The starting design was a 122-residue nanobody modelled against a lipase from Bacillaceae. Residues are numbered sequentially along each chain, not by an antibody scheme.

Target sequence: MMRIEPLFYRPLALDLLYACVLAYKQYAQGGTFDVPEGYRLIKSFKASAVGVQEWFGFILESDDSIVIAFRGTQSEADWIADARIRQRPYPYNQQAGLVHEGFLAVYESCRDEIFETYQSLTPKPLYITGHSLGGALAALHALDVATNASFPEVTMYNYGAPRVGDPQFVQTYTNLVSNSRCFVNTTDTVPKIPPKRLYSPSTKQTIYYDQDPLQLSFTIQTGSTIGNHNPQTYSVGIWMMSDYPILVQK

Starting nanobody: QVQLQESGGGLVQAGGSLRLSCAASGTLNSNSIAGWYRQAPGKERELVAGITYDGISDYADSVKGRFTISRDNAKNTVYLQMNSLKPEDTAVYYCAVLQFQLFGLSFSYDYWGQGTQVTVSS

The two are predicted to dock like this:
Amino acid sequence: MMRIEPLFYRPLALDLLYACVLAYKQYAQGGTFDVPEGYRLIKSFKASAVGVQEWFGFILESDDSIVIAFRGTQSEADWIADARIRQRPYPYNQQAGLVHEGFLAVYESCRDEIFETYQSLTPKPLYITGHSLGGALAALHALDVATNASFPEVTMYNYGAPRVGDPQFVQTYTNLVSNSRCFVNTTDTVPKIPPKRLYSPSTKQTIYYDQDPLQLSFTIQTGSTIGNHNPQTYSVGIWMMSDYPILVQK
Amino acid sequence: QVQLQESGGGLVQAGGSLRLSCAASGTLNSNSIAGWYRQAPGKERELVAGITYDGISDYADSVKGRFTISRDNAKNTVYLQMNSLKPEDTAVYYCAVLQFQLFGLSFSYDYWGQGTQVTVSS
């Protein structure tokens, strides 16, 4: 069954981007942040990045929705460079191929606490989001939820996210996480790394990365790599971009 | 909670310039985006420029290189400098502010001015 829908829901995209900003504020403020009106904080969670536990996001609940946001970090380029491109089998779906080892390690460090938290909640539509590294964690989480949890609806919107896994991961993700939108500034370098194809001399193997074929893009050149990756740049870019109607299958 | 008042419209010859101003009566928070829409008779409203609180801007293709959006947060005012004006720029120009409403699916916090007429004669 086919119906006409917007390419994306702009109010949702901007609200979820603001949730990503709140995750940065949570970290900067030592675990606290202003919880939006109509929501309550269910869980603040930490994750282990480079062996240190840090605030990495939160779960919010309203009468009709649950929102999880994963934090990014300005050091994502260092995470993606050279020796940090190694891959491991995705452990939460046997069909899902290989994913970035570093991103998976961060996700694994908080995954069980998040799933334990979900067991205490009444099922509602779930919204998963993240910017930068947090966008990679959001994708890992969305597939895990689609495979291993029972939410009536799962939506993932992420922003400036790097490539997470190999072509098999992307195929499995696309098949199971139908309500997914990846926003990209075309001048942002983070979504372009790791490269789609890369030879590892130490293992004598070619490493493959891919990305969701449906990326929603805009173009803003701020004159700096930091500016091109900034959530504020994404906010005005998303406000200005077209959400032209598309035909979708139910 | 925010009221917007545009000024600076008028009649101008093709190739001329105008500067529109938008004064806000309430405080705009650091998450707000300000912008300018225009609507010509019989046409749909078009977002032509937007700017973040920190000054990151974007433009519709039809005005890139000719229009410059700016904001003065101390004066709570947003500006649109329009250069090299063409007859097709003739429209009512509206100031708009979007303040993020977390987890609403509605832009019920969009604030709009009453509009200012810009007429570009050939």

All structures and effects on binding described here were computed, not measured.

The nanobody lay across two helical stretches of the lipase. Its CDR3 loop covered the first, with Phe100 against target Leu14 and Tyr18, and Leu102 and Phe103 reaching from target Asp15 toward Pro36 and Val67. CDR1 Asn31 also touched target Tyr18. On the second, binder Ile33, Leu47, Thr52 and Leu98 met the face formed by target Gln232, Ser235, Val236, Trp239 and Met240, while CDR2 Ile56 and Asp58 reached a neighbouring loop. Each variant was compared with the baseline, the best design up to that point.

## Variant 1: Leu102→Met

The Leu102→Met swap was predicted to spare affinity for the target. The flexible methionine kept leucine's contacts with target Asp15 and Pro36, added Ala19, Tyr39 and Val67, and made a backbone hydrogen bond to Tyr39. Binder Ser30 gained a backbone hydrogen bond to target Gln232, but Phe103 lost its own to Asp15. Gains and losses may have cancelled, and leucine stayed.

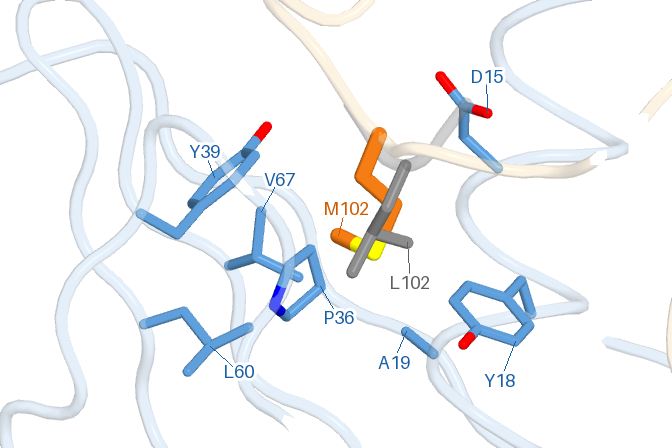
Leu102→Met near target Asp15, Pro36 and Tyr39, with the old side chain gray, the new one orange and target residues blue. The close-ups each come from a single predicted structure, whose polar contacts are dashed; a bond that most other predictions lack is treated as absent in the text.

## Variant 2: Phe103→Trp

Introducing Phe103→Trp left predicted affinity about unchanged. Phenylalanine had touched target Val67 and hydrogen-bonded through its backbone to Asp15. Tryptophan lacked that bond but spread over Asp15, Leu16, Ala19, Pro36, Tyr39, Leu60 and Val67. This largely nonpolar pocket apparently accepted a bigger ring without rewarding it, and the swap was dropped.

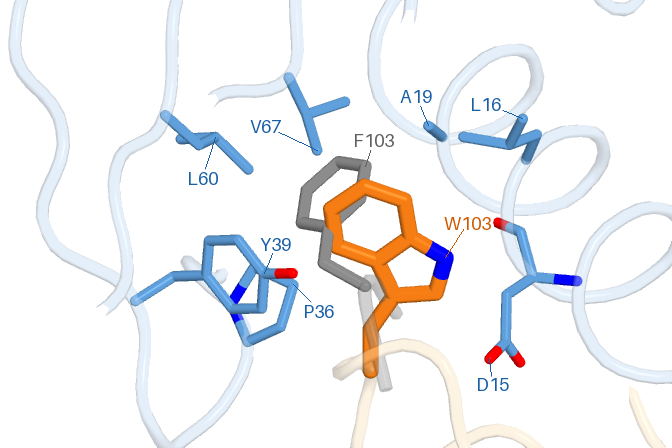
Phe103→Trp among target Ala19, Pro36, Tyr39 and Leu60, with the old binder laid onto the new pose.

## Variant 3: Gly50→Trp + Leu102→Ile

After Gly50→Trp + Leu102→Ile, the binder was expected to bind far more loosely. No reliable complex emerged, and neither swap was kept. CDR2 Gly50 had sat just within reach of target Val236, Trp239 and Met240, so tryptophan may have crowded that helix. Isoleucine also reshaped the side chain that had met target Asp15 and Pro36, and the two effects could not be separated.

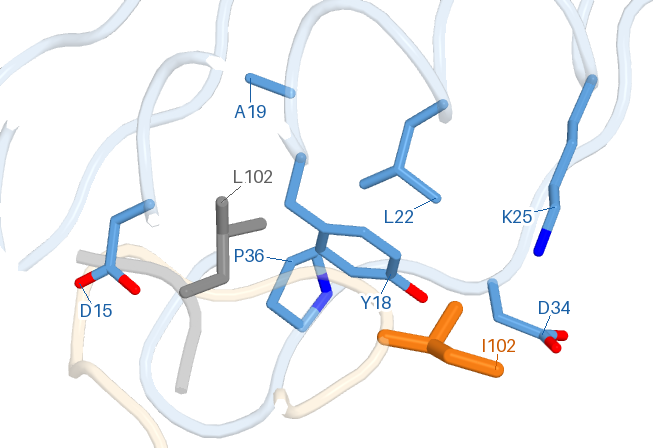
Leu102→Ile near target Asp15 and Pro36, with the variant laid onto the earlier design's pose.

## Variant 4: Ile56→Leu + Ser106→Ala

The Ile56→Leu + Ser106→Ala pair severely compromised predicted affinity. Ile56 had rested against target Thr222 and Thr233, while CDR3 Ser106 only grazed Pro11. The variant could not be placed with confidence and was discarded. The earlier contacts did not explain so large a loss from such modest swaps.

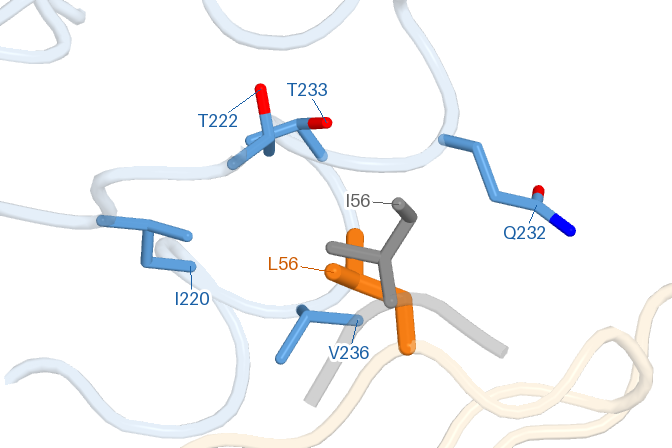
Ile56→Leu beside target Thr222 and Thr233.

## Variant 5: Thr52→Gln + Asp58→Gly

Introducing Thr52→Gln + Asp58→Gly greatly decreased predicted affinity. Thr52 had fitted against target Gln232 and Val236, and Asp58 against Ile220 and Met240. Glutamine may have been too long, or glycine may have left a gap and loosened CDR2. The binding arrangement became uncertain, neither swap could be singled out, and the baseline stood.

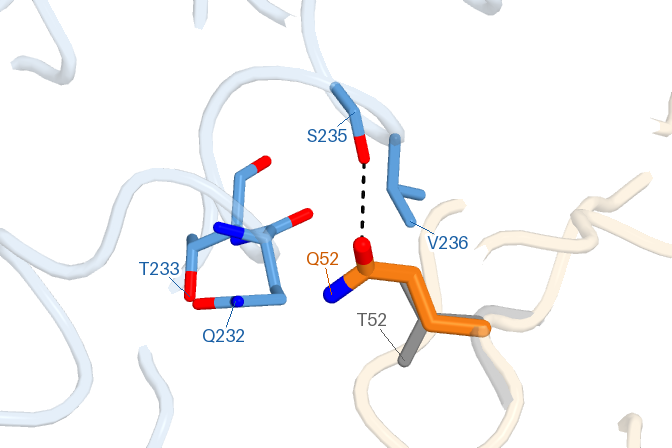
Thr52→Gln beside target Gln232 and Val236.

## Variant 6: Asn31→Asp

After Asn31→Asp, the binder was predicted to bind tighter. Aspartate preserved asparagine's contact with target Tyr18 and added a salt bridge to Lys25. The two side chains are nearly identical in shape, so the gain probably came from placing a negative charge beside the lysine. This variant became the baseline.

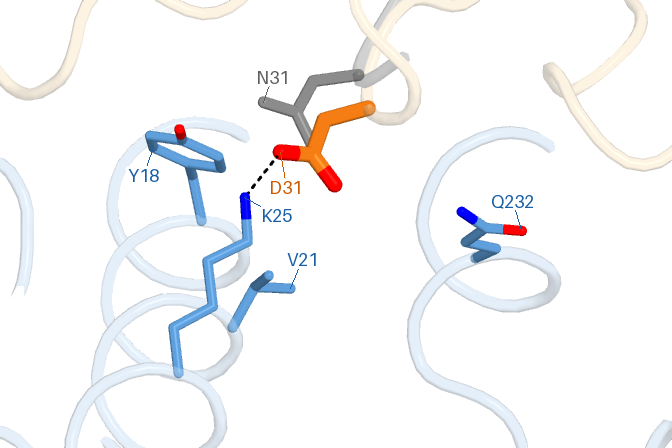
Asn31→Asp next to target Tyr18 and Lys25.

## Variant 7: Gln101→Arg

The Gln101→Arg swap had little effect on computed affinity. Both residues merely brushed target Asp15 from CDR3, and arginine formed no salt bridge. A nearby opposite charge evidently offered little without the geometry to pair with it. Glutamine was retained.

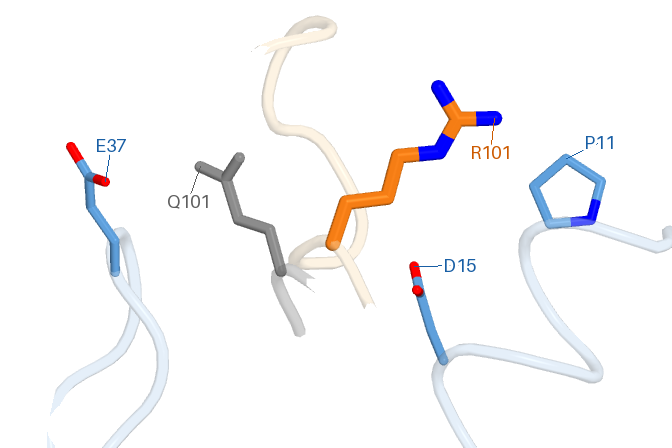
Gln101→Arg near target Asp15.

## Variant 8: Phe107→Leu

Introducing Phe107→Leu increased predicted affinity. In the baseline, this CDR3 phenylalanine only skimmed target Pro11 and Asp15, whereas leucine settled against Pro11. Binder framework residue Tyr37 also gained a hydrogen bond to target Trp239. The smaller side chain may have let the whole nanobody seat more closely, and it was carried forward.

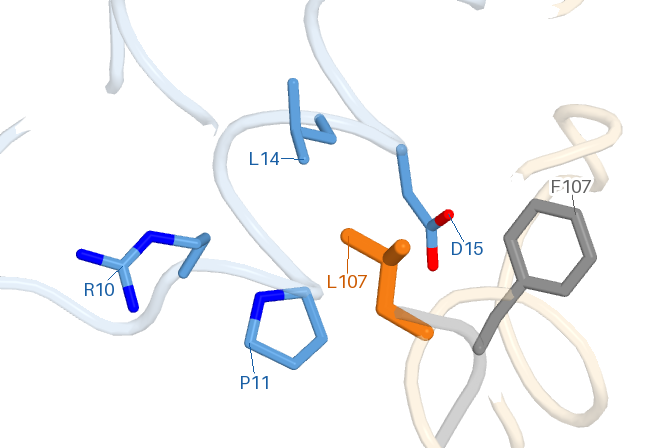
Phe107→Leu beside target Pro11 and Asp15.

## Variant 9: Asp31→Ser

After Asp31→Ser, the binder was expected to bind much more loosely. Short, uncharged serine lost the salt bridge to target Lys25 and hardly reached Tyr18. The three residues tried here suggested a pattern: asparagine supplied the reach, aspartate both reach and charge, and serine neither. Aspartate stayed.

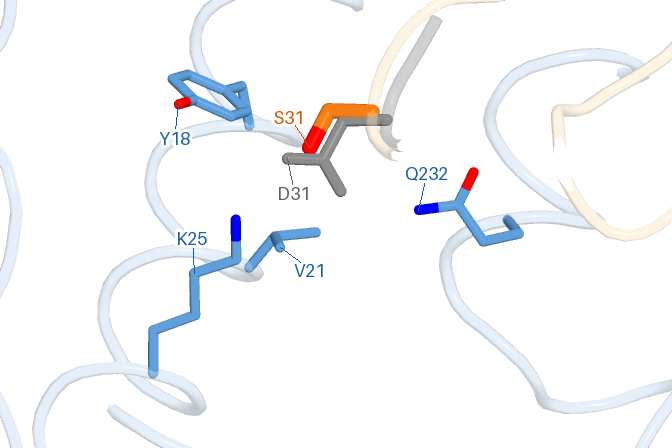
Asp31→Ser facing target Tyr18 and Lys25.

## Variant 10: Leu102→Ser + Leu105→Gly

The Leu102→Ser + Leu105→Gly pair boosted predicted affinity. By this stage Leu102 only grazed target Glu37, and Leu105 had no consistent partner. Ser102 lay against Glu37, and Gly105 lightly touched target Pro11. Between them, binder Phe103 gained contact with target Ala19, and Gly104 made a backbone hydrogen bond to Asp15. Shedding two underused leucines may have helped the CDR3 tip settle, although neither swap was tested alone. Both entered the baseline.

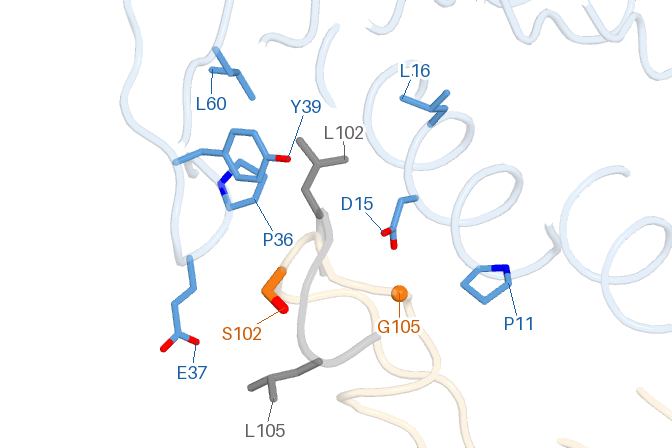
Leu102→Ser + Leu105→Gly near target Pro11, Asp15 and Glu37.

## Variant 11: Thr52→Asp

Introducing Thr52→Asp sharply decreased predicted affinity. Aspartate still touched target Val236 but lost threonine's contact with Gln232. Holding an unpaired charge against a valine was probably costly, since charged groups resist leaving water. As with the earlier variant containing glutamine here, the baseline with its compact threonine prevailed.

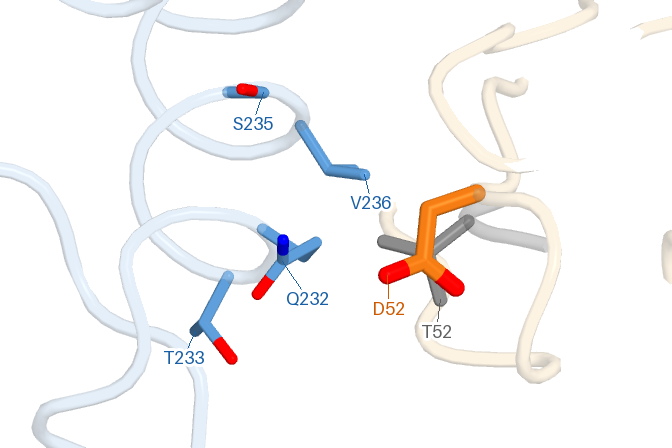
Thr52→Asp beside target Gln232 and Val236.

## Variant 12: Phe103→Gly

After Phe103→Gly, the binder was predicted to bind far more loosely. The ring had nestled among target Asp15, Ala19, Pro36, Tyr39 and Leu60, while glycine only brushed Glu37. Binder Tyr37 and Gly104 lost their hydrogen bonds, and Leu98 shifted from target Trp239 to Leu14. New contacts from binder Ser106 and Leu107 to target Asp15 did not compensate. Since tryptophan had been tolerated, a large ring appeared to anchor the loop. Phenylalanine stayed.

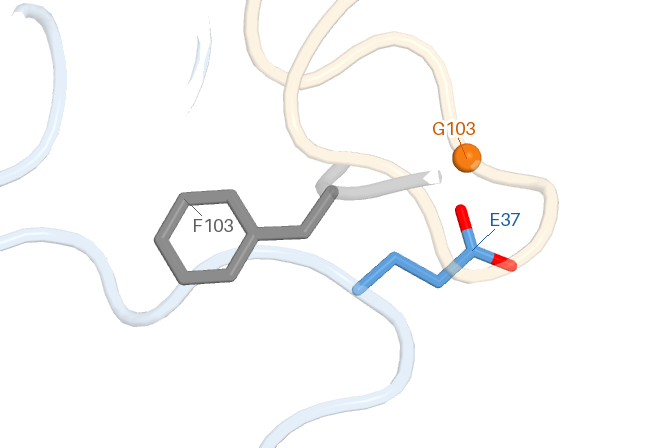
Phe103→Gly near target Glu37, with the old binder laid onto the new pose.

## Variant 13: Leu98→Arg

The Leu98→Arg swap badly compromised predicted affinity. Leucine, at the base of CDR3, had leaned on target Trp239. Arginine instead touched Leu14 and formed a salt bridge with Asp15. That ion pair apparently could not replace nonpolar contact with the tryptophan, and the swap was rejected.

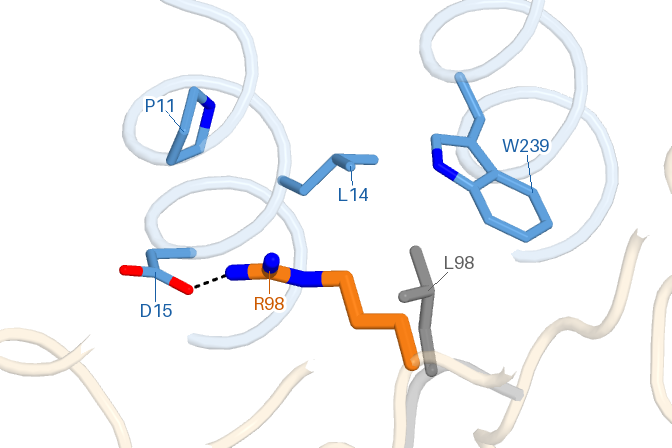
Leu98→Arg among target Leu14, Asp15 and Trp239.

## Variant 14: Asp54→Gly

Introducing Asp54→Gly left expected affinity essentially unchanged. Neither residue made lasting contact with the lipase from this CDR2 position, which probably explains the tolerance. Binder Phe103 picked up a contact with target Tyr18 without clear benefit, and aspartate remained.

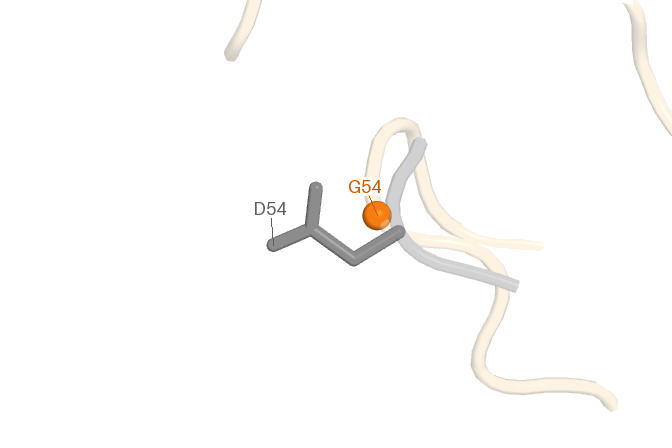
Asp54→Gly, with no target residue close enough to be drawn.

## Variant 15: Gly35→Ile + Ser106→Met

After Gly35→Ile + Ser106→Met, the binder was expected to bind much more loosely. CDR1 Gly35 had lain at the edge of target Trp239, and Ser106 had grazed Pro11. Either larger side chain might have crowded the interface, but no dependable complex was obtained to show which. Both were discarded.

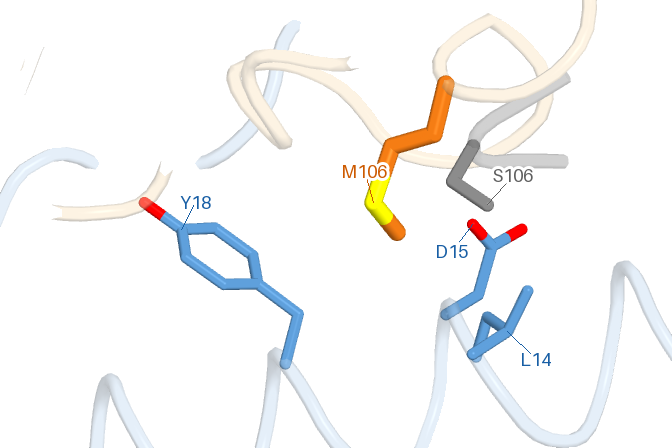
Ser106→Met near target Leu14, Asp15 and Tyr18.

## Variant 16: Ile33→Asn

The Ile33→Asn swap greatly compromised predicted affinity. Isoleucine had spanned target Ser235, Val236 and Trp239. Asparagine still met Trp239 and hydrogen-bonded to Ser235, but lost Val236. The polar bond seemed a poor exchange for hydrophobic coverage of the helix, and isoleucine stayed.

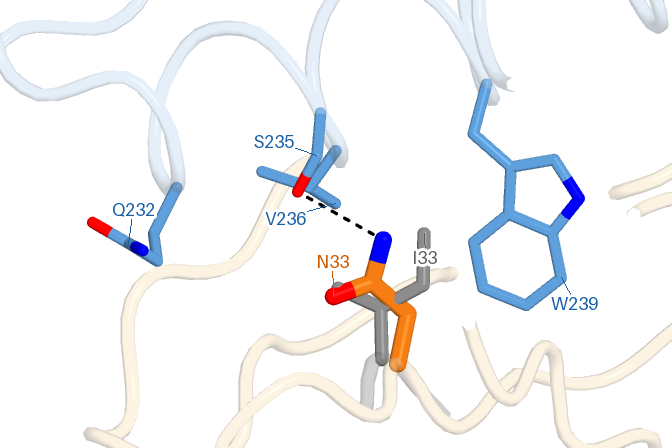
Ile33→Asn against target Ser235, Val236 and Trp239.

## What the lipase asked of a binder

The best design carried Asn31→Asp + Leu102→Ser + Leu105→Gly + Phe107→Leu. Its interface was modelled with confidence, and it was predicted to bind far better than the starting nanobody.

Final nanobody: QVQLQESGGGLVQAGGSLRLSCAASGTLNSDSIAGWYRQAPGKERELVAGITYDGISDYADSVKGRFTISRDNAKNTVYLQMNSLKPEDTAVYYCAVLQFQSFGGSLSYDYWGQGTQVTVSS

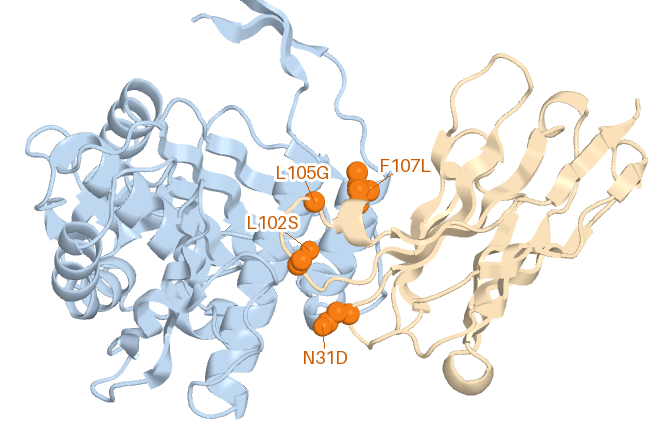
The whole final complex, with the target pale blue, the binder pale orange and side chains that differ from the start as orange spheres.

The predictions favored nonpolar side chains at binder positions 33 and 98 against target Trp239, accompanied by framework Tyr37 and Leu47, and a compact, uncharged residue at 52 against target Val236. They favored an aromatic ring at binder position 103 in the pocket lined by target Ala19, Pro36, Tyr39 and Leu60, and aspartate at 31 to pair with target Lys25. In the rest of CDR3, leucine at 107 and the small serine and glycine pair at 102 and 105 fared best, while Phe100 remained against target Leu14 and Tyr18.

The predictions disfavored emptying the aromatic pocket, giving up the salt bridge to target Lys25, or trading nonpolar contact with Val236 and Trp239 for polar groups, even ones that formed new bonds. Bulk at binder Gly35 or Gly50 and swaps at Ile56, Asp58 or Ser106 also warranted caution, although each was tested only in a pair.